The target is a Clan AA aspartic protease from the TACK group, possibly just one domain of it.

Target sequence: MLKLKIRVCKESRCAEVLGIANSGFIGEEPEILLPQNIVRFVLGEEFSTILVERVLADGSKILMPKSVEVLDVYAVAEDRVVGPVQSHAYVSSGGLTLLNDKLLSGLRISIIDPGEGLWCFRDELGLKVRKGY

Starting binder: HRSIEEVVRDLEAKLEPILRRFEAGEISAQEALKEMTEAAMDAMGGPHEGPRETAENLDPLLSIIKSPKRQLNILRQVMAFFSRVLASFLERQ

Backbone model:
Amino acid sequence: MLKLKIRVCKESRCAEVLGIANSGFIGEEPEILLPQNIVRFVLGEEFSTILVERVLADGSKILMPKSVEVLDVYAVAEDRVVGPVQSHAYVSSGGLTLLNDKLLSGLRISIIDPGEGLWCFRDELGLKVRKGY
Amino acid sequence: HRSIEEVVRDLEAKLEPILRRFEAGEISAQEALKEMTEAAMDAMGGPHEGPRETAENLDPLLSIIKSPKRQLNILRQVMAFFSRVLASFLERQ
């Protein structure tokens, strides 16, 4: 499992969280799944949402709130910070943070070994290997 | 012997009074969501992940949103969604 330190911001309001990079979360645009308390802190207590259908692994459908506003998302490494990438947030009652494929691409994340949590930024291919959390 | 359309219509007939009680201030949005979810799962023959997880995702949202107009909009979207889910479930039986 690859966990990355992520900073999500709207203007001056920021939070940091560990996000799962290799969850299989796929979309048409940058998207992040966030716990409701983090979205509420960053976007405000009464943030605007639309309801979107998603399909679970067993084929059943659910509704999820998706933020109308975008967040600024950063990848925070020991020695550099990459971003922002503007991303909508899916909001859940759970404690997990998931990054979709388009958000990872925008943050220039290259996954080297997802089982060992090895990764680098795209400009570091062949030069540096980082370990996630 | 009931058609899918009849079963879905019966669910909708159960959900509309719940919405009216919410509009009348007799129950909260969270109580309405719970009642609607229970009705949908009962129509599907018992607990199902789709309605259950939908309720889990939306219950905290309804506790934060205080505008009755916004709450009603969410609840009507849930009603439409549960009708579609029930129809899809019955087609697969």

Every structure and every statement about binding here comes from computational prediction, not measurement.

What do L58E and L61F do to the starting design? Both leucines lie in the binder's third helix and touch the target's Pro65, and Leu58 also meets its Leu51 and Leu63. Computed binding drops sharply, with no reliable pose. A charge among those nonpolar residues is a plausible cause, though the phenylalanine could contribute.

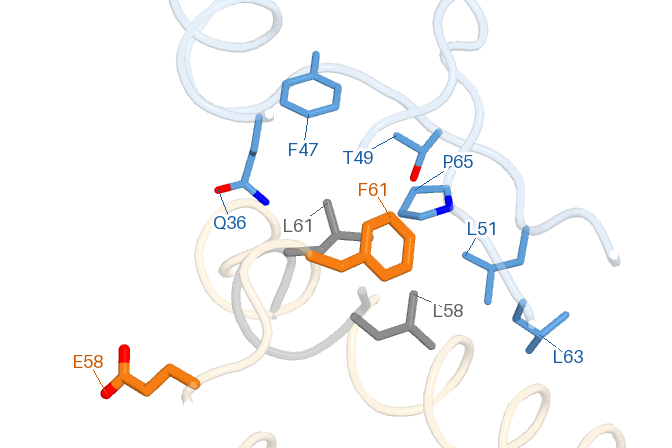
L58E and L61F laid onto the parent's pose near the target's Leu51, Leu63 and Pro65, with old side chains gray, new ones orange and target residues blue. Dashes in these pictures mark polar contacts in a single prediction; the text follows the consensus of the predictions, so the two can differ.

How about V7I with Q77E? Val7, in the first helix, has no lasting contact with the target, while Gln77, in the fourth, rests on its Leu51. The design ranks about level with the parent, which stays. Ile7 remains off the interface, and Glu77, similar in shape to glutamine, keeps the Leu51 contact.

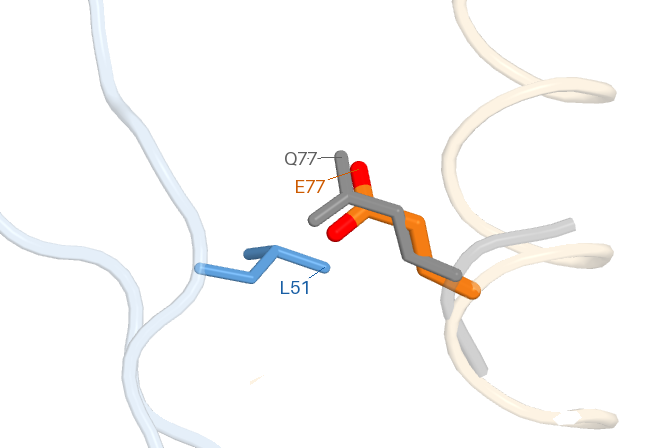
Q77E beside the target's Leu51.

What happens with V78Y and F81D, both in the fourth helix? Val78 only grazes the target's Leu63, while Phe81 lies against its Glu53, Lys61, Ile62 and Leu63, all strand residues. The pair is predicted to impair binding severely, and the model cannot place the binder with confidence. Aspartate removes a broad nonpolar face and could repel the target's Glu53, while tyrosine may crowd its neighbors.

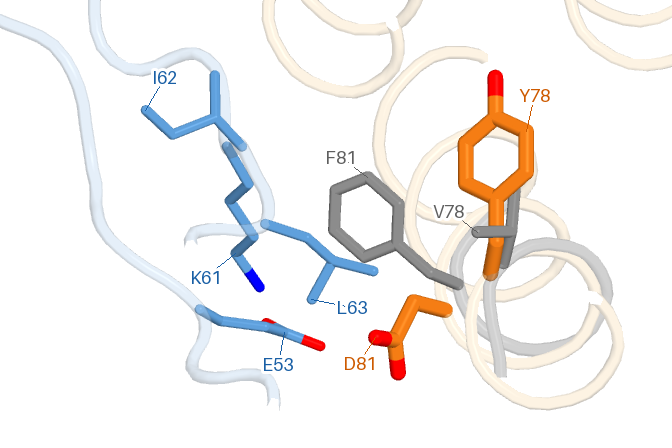
V78Y and F81D laid onto the parent's pose by the target's Glu53, Lys61, Ile62 and Leu63.

And if F81L is paired with G50P? The Phe81 ring gives way to a smaller hydrophobic group, and Gly50, which skims the target's Ser60, Lys61 and Ile62, becomes proline. This design underperforms badly in silico and has no dependable pose. Proline may distort the third helix, but its effect cannot be separated from the loss of the ring.

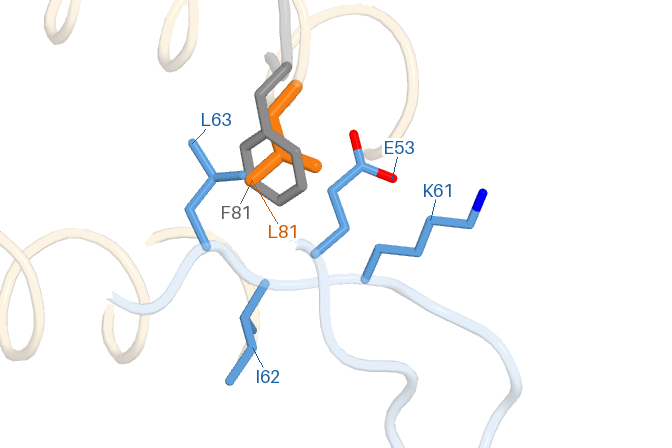
F81L with the target's Glu53, Lys61, Ile62 and Leu63.

How does F81L fare alongside L61N? Here the other residue replaced is the leucine touching the target's Pro65. The design ranks worse than the parent. Leu81 reaches the same residues as phenylalanine, and Asn61 still meets Pro65. Elsewhere, the binder's Arg70 loses its salt bridge to the target's Glu46, and like charges draw close: binder Glu49 to target Asp58, and binder Arg84 to target Lys61. Smaller side chains may let the binder settle less favorably.

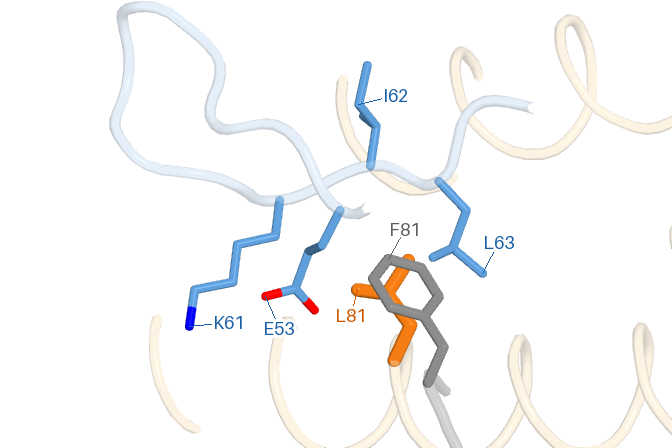
F81L among the target's Glu53, Lys61, Ile62 and Leu63.

What comes of L61H and F81A? Again the residues replaced are the leucine on the target's Pro65 and the phenylalanine on its strands. By the model, the design is far less likely to bind. His61 keeps Pro65, adds the target's Phe47 and hydrogen-bonds to its Thr49, but Ala81 retains only Leu63. The lost packing at 81 probably outweighs anything histidine offers.

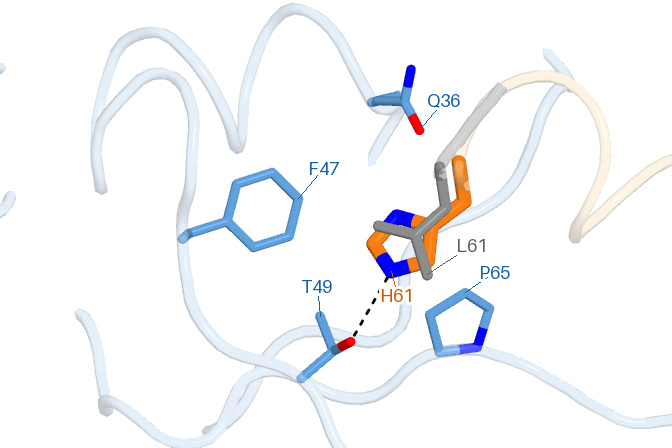
L61H near the target's Gln36, Phe47, Thr49 and Pro65.

What about I64L with F81Y? Ile64 sits against the target's helical Gln36 and Arg40, and the Phe81 ring, on the strands, gains a hydroxyl. Computed binding goes down. Leu64 keeps its partners and adds the target's Phe47. Tyr81 hydrogen-bonds to the backbone of the target's Lys61 but leaves its Glu53, and the binder's own Glu53 slips off the target's Leu56. Accommodating the hydroxyl may shift the ring, though the contacts do not settle which substitution is responsible.

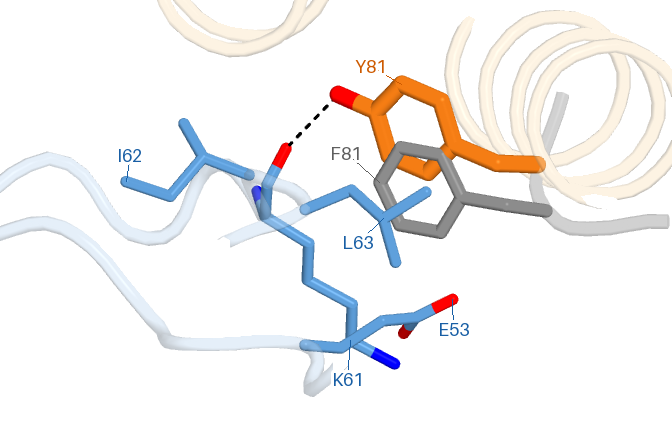
F81Y with the target's Glu53, Lys61, Ile62 and Leu63.

Where do N57I and P60N lead? In the third helix, Asn57 hydrogen-bonds to the backbone of the target's Leu63 and touches its Met64, while Pro60 rests on its Ser93. The design outperforms the parent in silico and takes its place. Ile57 gives up the hydrogen bond and lies against Met64 and Pro65, and Asn60 meets the target's Gln36. Isoleucine plausibly suits that nonpolar patch, and removing proline may relax the helix, but neither substitution is tested alone.

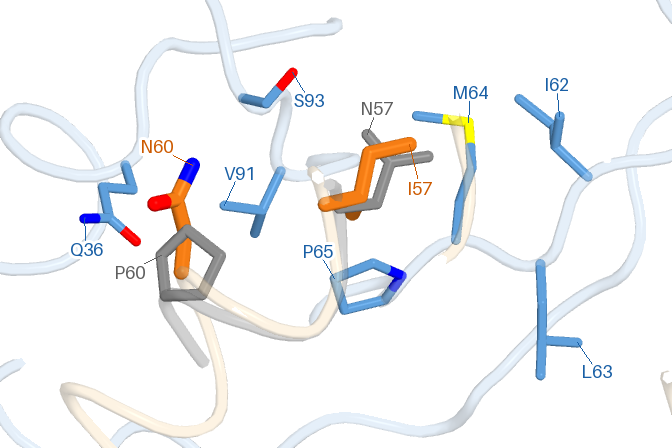
N57I and P60N near the target's Gln36, Met64, Pro65 and Ser93.

On this new parent, what do L61Y and I64S bring? Leu61 touches the target's Pro65, and Ile64 its Gln36 and Arg40. The pair is predicted to improve binding and is carried forward. Tyr61 spreads over the target's Phe47, Thr49 and Pro65 and hydrogen-bonds to Thr49, while the backbone at both 60 and 61 bonds to Gln36. Ser64 keeps only Arg40, and the binder's Arg70 loses a bond to the backbone of the target's Glu46. Tyrosine reaches the same surface histidine did, this time with Phe81 intact. A ring with a polar tip seems suited to it, and the smaller serine may make room for Gln36.

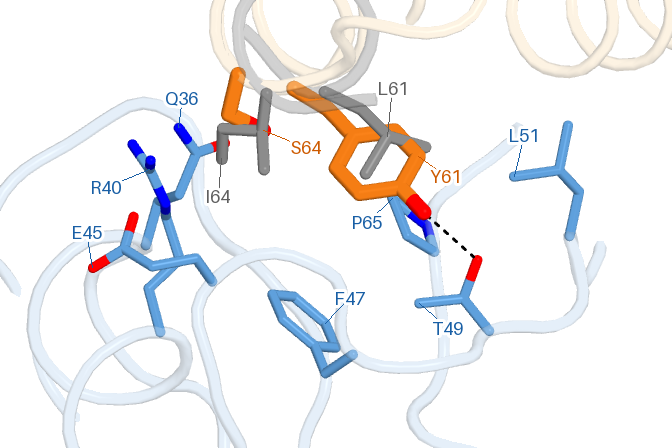
L61Y and I64S with the target's Gln36, Arg40, Phe47, Thr49 and Pro65.

Do N60V and R76K change anything? Asn60 now hydrogen-bonds to the target's Gln36 through both side chain and backbone, while Arg76 has no lasting target contact. Computed binding holds steady, and the parent stays. Val60 keeps the backbone bond and nestles against the target's Gln36 and Ser93, though Tyr61 loses its bond to Gln36. Lys76 stays off the interface. The new packing may offset the lost hydrogen bonds.

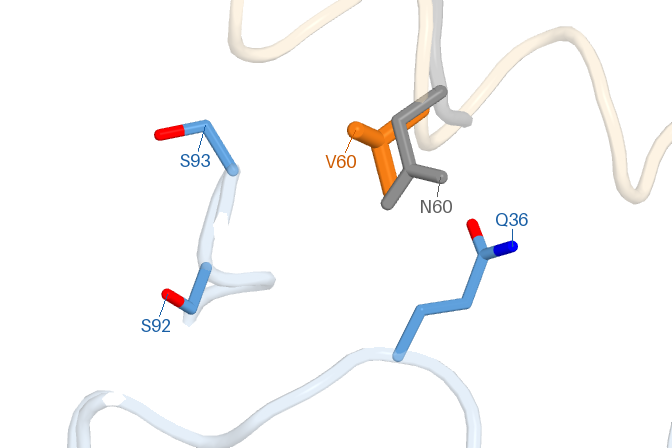
N60V by the target's Gln36, Ser92 and Ser93.

What if serine goes in at both 60 and 81? N60S shortens the side chain bonded to the target's Gln36, and F81S removes the ring from the strands. The design ranks far worse. Ser60 hardly reaches Gln36, and Ser81 hydrogen-bonds to the target's Glu53 and touches Leu63 but abandons Lys61 and Ile62. As with alanine, a small side chain probably leaves too much uncovered, and the weakened Gln36 contact may add to the cost.

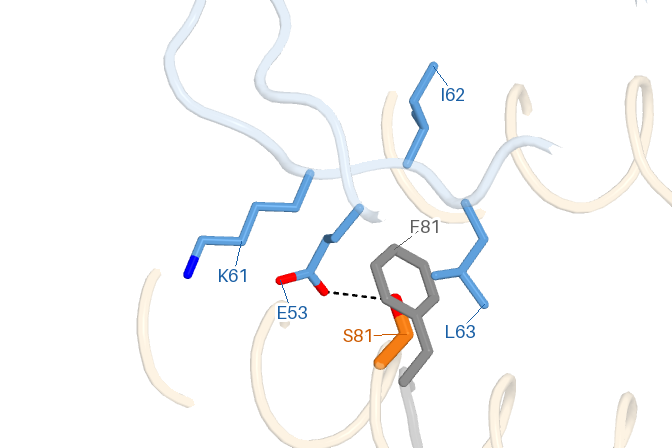
F81S with the target's Glu53, Lys61, Ile62 and Leu63.

How does the charge reversal E49R fare with R76K? Glu49 only brushes the target's Asp58 and Ser60, and Arg76 is away from the interface. The design is about as likely to bind as the parent, by the model, and is not kept. Arg49 forms a salt bridge with Asp58 and touches the target's Leu56, while the binder's Glu53 loses the target's Ile62. A bridge at the rim may be worth little because water competes for both charges.

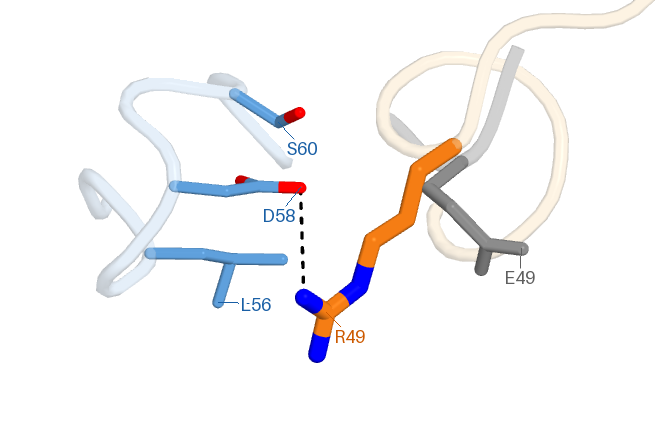
E49R near the target's Leu56, Asp58 and Ser60.

What does S88E do in combination with N60V? Ser88 has no persistent target contact, and Asn60 bonds to the target's Gln36. In silico, the design matches the parent, which remains in place. Val60 behaves as before, and Glu88 forms a salt bridge with the target's Lys61. Once again, a peripheral charge pair brings no evident gain.

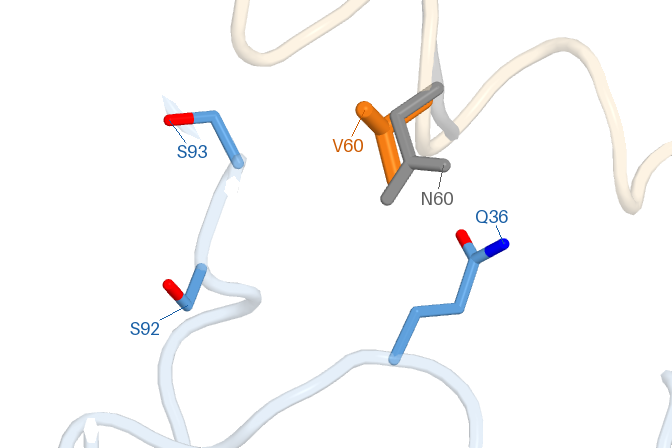
N60V beside the target's Gln36, Ser92 and Ser93.

What follows from I74R and Q77K? Both positions face the target's Leu51, which Ile74 grazes and Gln77 rests on. Computed binding falls steeply, and no trustworthy pose emerges. Long, positively charged side chains probably sit poorly by this nonpolar residue. Glutamate was tolerated at 77, so charge as such is not the whole explanation.

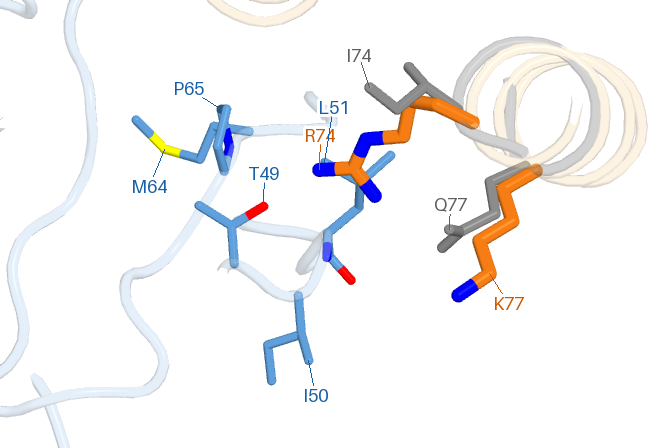
I74R and Q77K laid onto the parent's pose near the target's Thr49, Ile50, Leu51, Met64 and Pro65.

How do T54A and F81M turn out? Thr54 touches the target's Leu63 and hydrogen-bonds to its backbone, and Phe81 covers that same leucine and its neighbors. The design is far less likely to bind, by the model, and its placement is uncertain. Alanine cannot make threonine's side-chain bond, and methionine lacks a rigid, flat face, so both may loosen the hold on Leu63.

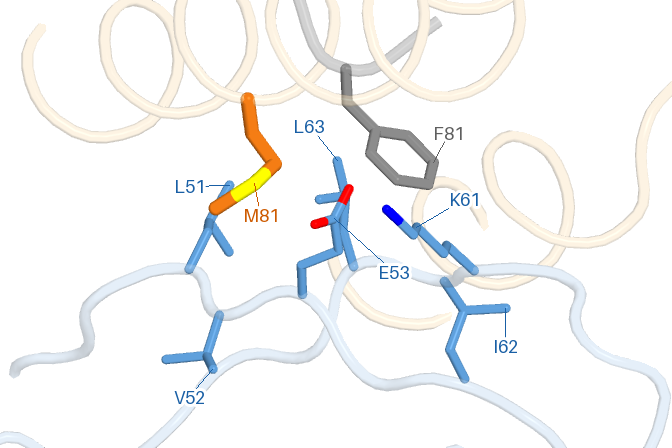
F81M near the target's Glu53, Lys61, Ile62 and Leu63.

What about I74V together with N60V? Ile74 is in glancing contact with the target's Leu51, and Asn60 bonds to its Gln36. The pair is predicted to leave binding essentially unchanged, and the parent stays. Val74 still just reaches Leu51, Val60 repeats its earlier contacts, and Ser64 gains a hydrogen bond to Gln36 as Tyr61 loses its own. A modest nonpolar side chain seems sufficient at 74.

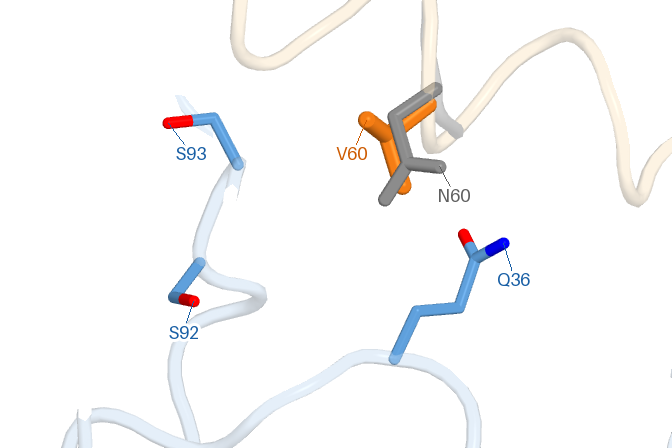
N60V with the target's Gln36, Ser92 and Ser93.

What is the effect of E53L and F81W? The binder's Glu53 leans on the target's Ile62, which is also part of the surface under Phe81. The design ranks about the same as the parent and does not replace it. Leu53 keeps Ile62, while Trp81 covers the target's Lys61, Ile62 and Leu63 and hydrogen-bonds to its Glu53. The binder's Arg84 loses its salt bridge to that glutamate, and Asn60 gains a bond to the backbone of the target's Ser92. Tryptophan's broad face appears able to stand in for phenylalanine, at least alongside Leu53.

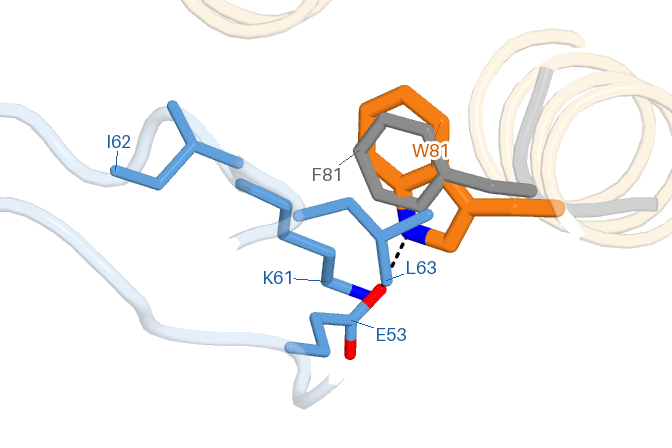
F81W against the target's Glu53, Lys61, Ile62 and Leu63.

And G50M with V85P? Gly50 passes lightly over the target's Ser60, Lys61 and Ile62, while Val85 has no regular target contact. The design underperforms heavily in silico, without a credible pose. Methionine may not fit where glycine sat, and proline may disrupt the fourth helix a turn from Phe81.

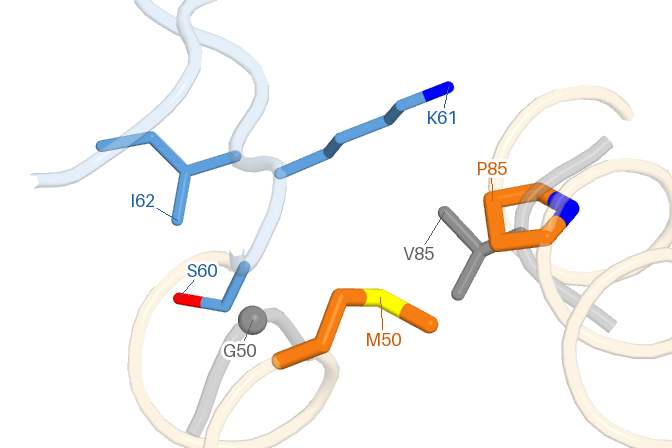
G50M and V85P with the target's Ser60, Lys61 and Ile62.

The best design overall carries N57I, P60N, L61Y and I64S. It ranks far better than the starting binder, and its interface is predicted with confidence.

Final binder: HRSIEEVVRDLEAKLEPILRRFEAGEISAQEALKEMTEAAMDAMGGPHEGPRETAEILDNYLSSIKSPKRQLNILRQVMAFFSRVLASFLERQ

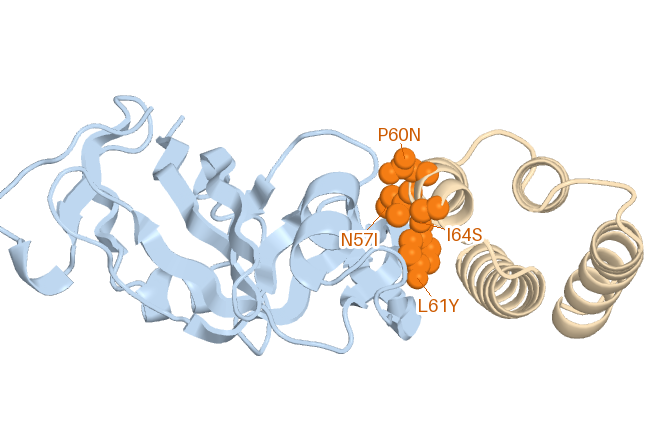
The whole final complex, with the target pale blue, the binder pale orange and side chains that differ from the start as orange spheres.

For this target, the predictions favor a broad aromatic side chain at binder position 81, covering the target's Lys61, Ile62 and Leu63. Phenylalanine serves, and tryptophan is tolerated alongside Leu53, whereas every design with a smaller residue or tyrosine there ranks worse. They also favor Tyr61 over the target's Phe47, Thr49 and Pro65, paired with a small Ser64, and nonpolar Ile57 on the target's Met64, paired with Asn60 by its Gln36. Valine does about as well at 60.

The best design retains Thr54 bonded to the target's Leu63 backbone, Leu58 on its Pro65, Gln77 on its Leu51, and salt bridges from Arg70 and Arg84 to its Glu46 and Glu53. Extra salt bridges from 49 or 88 bring no predicted gain. The computed results argue against charge at 58, positive charges at 74 and 77 together, replacing Gly50 with proline or methionine, and proline at 85. Because substitutions always come in pairs here, each of these preferences is an inference rather than an isolated effect.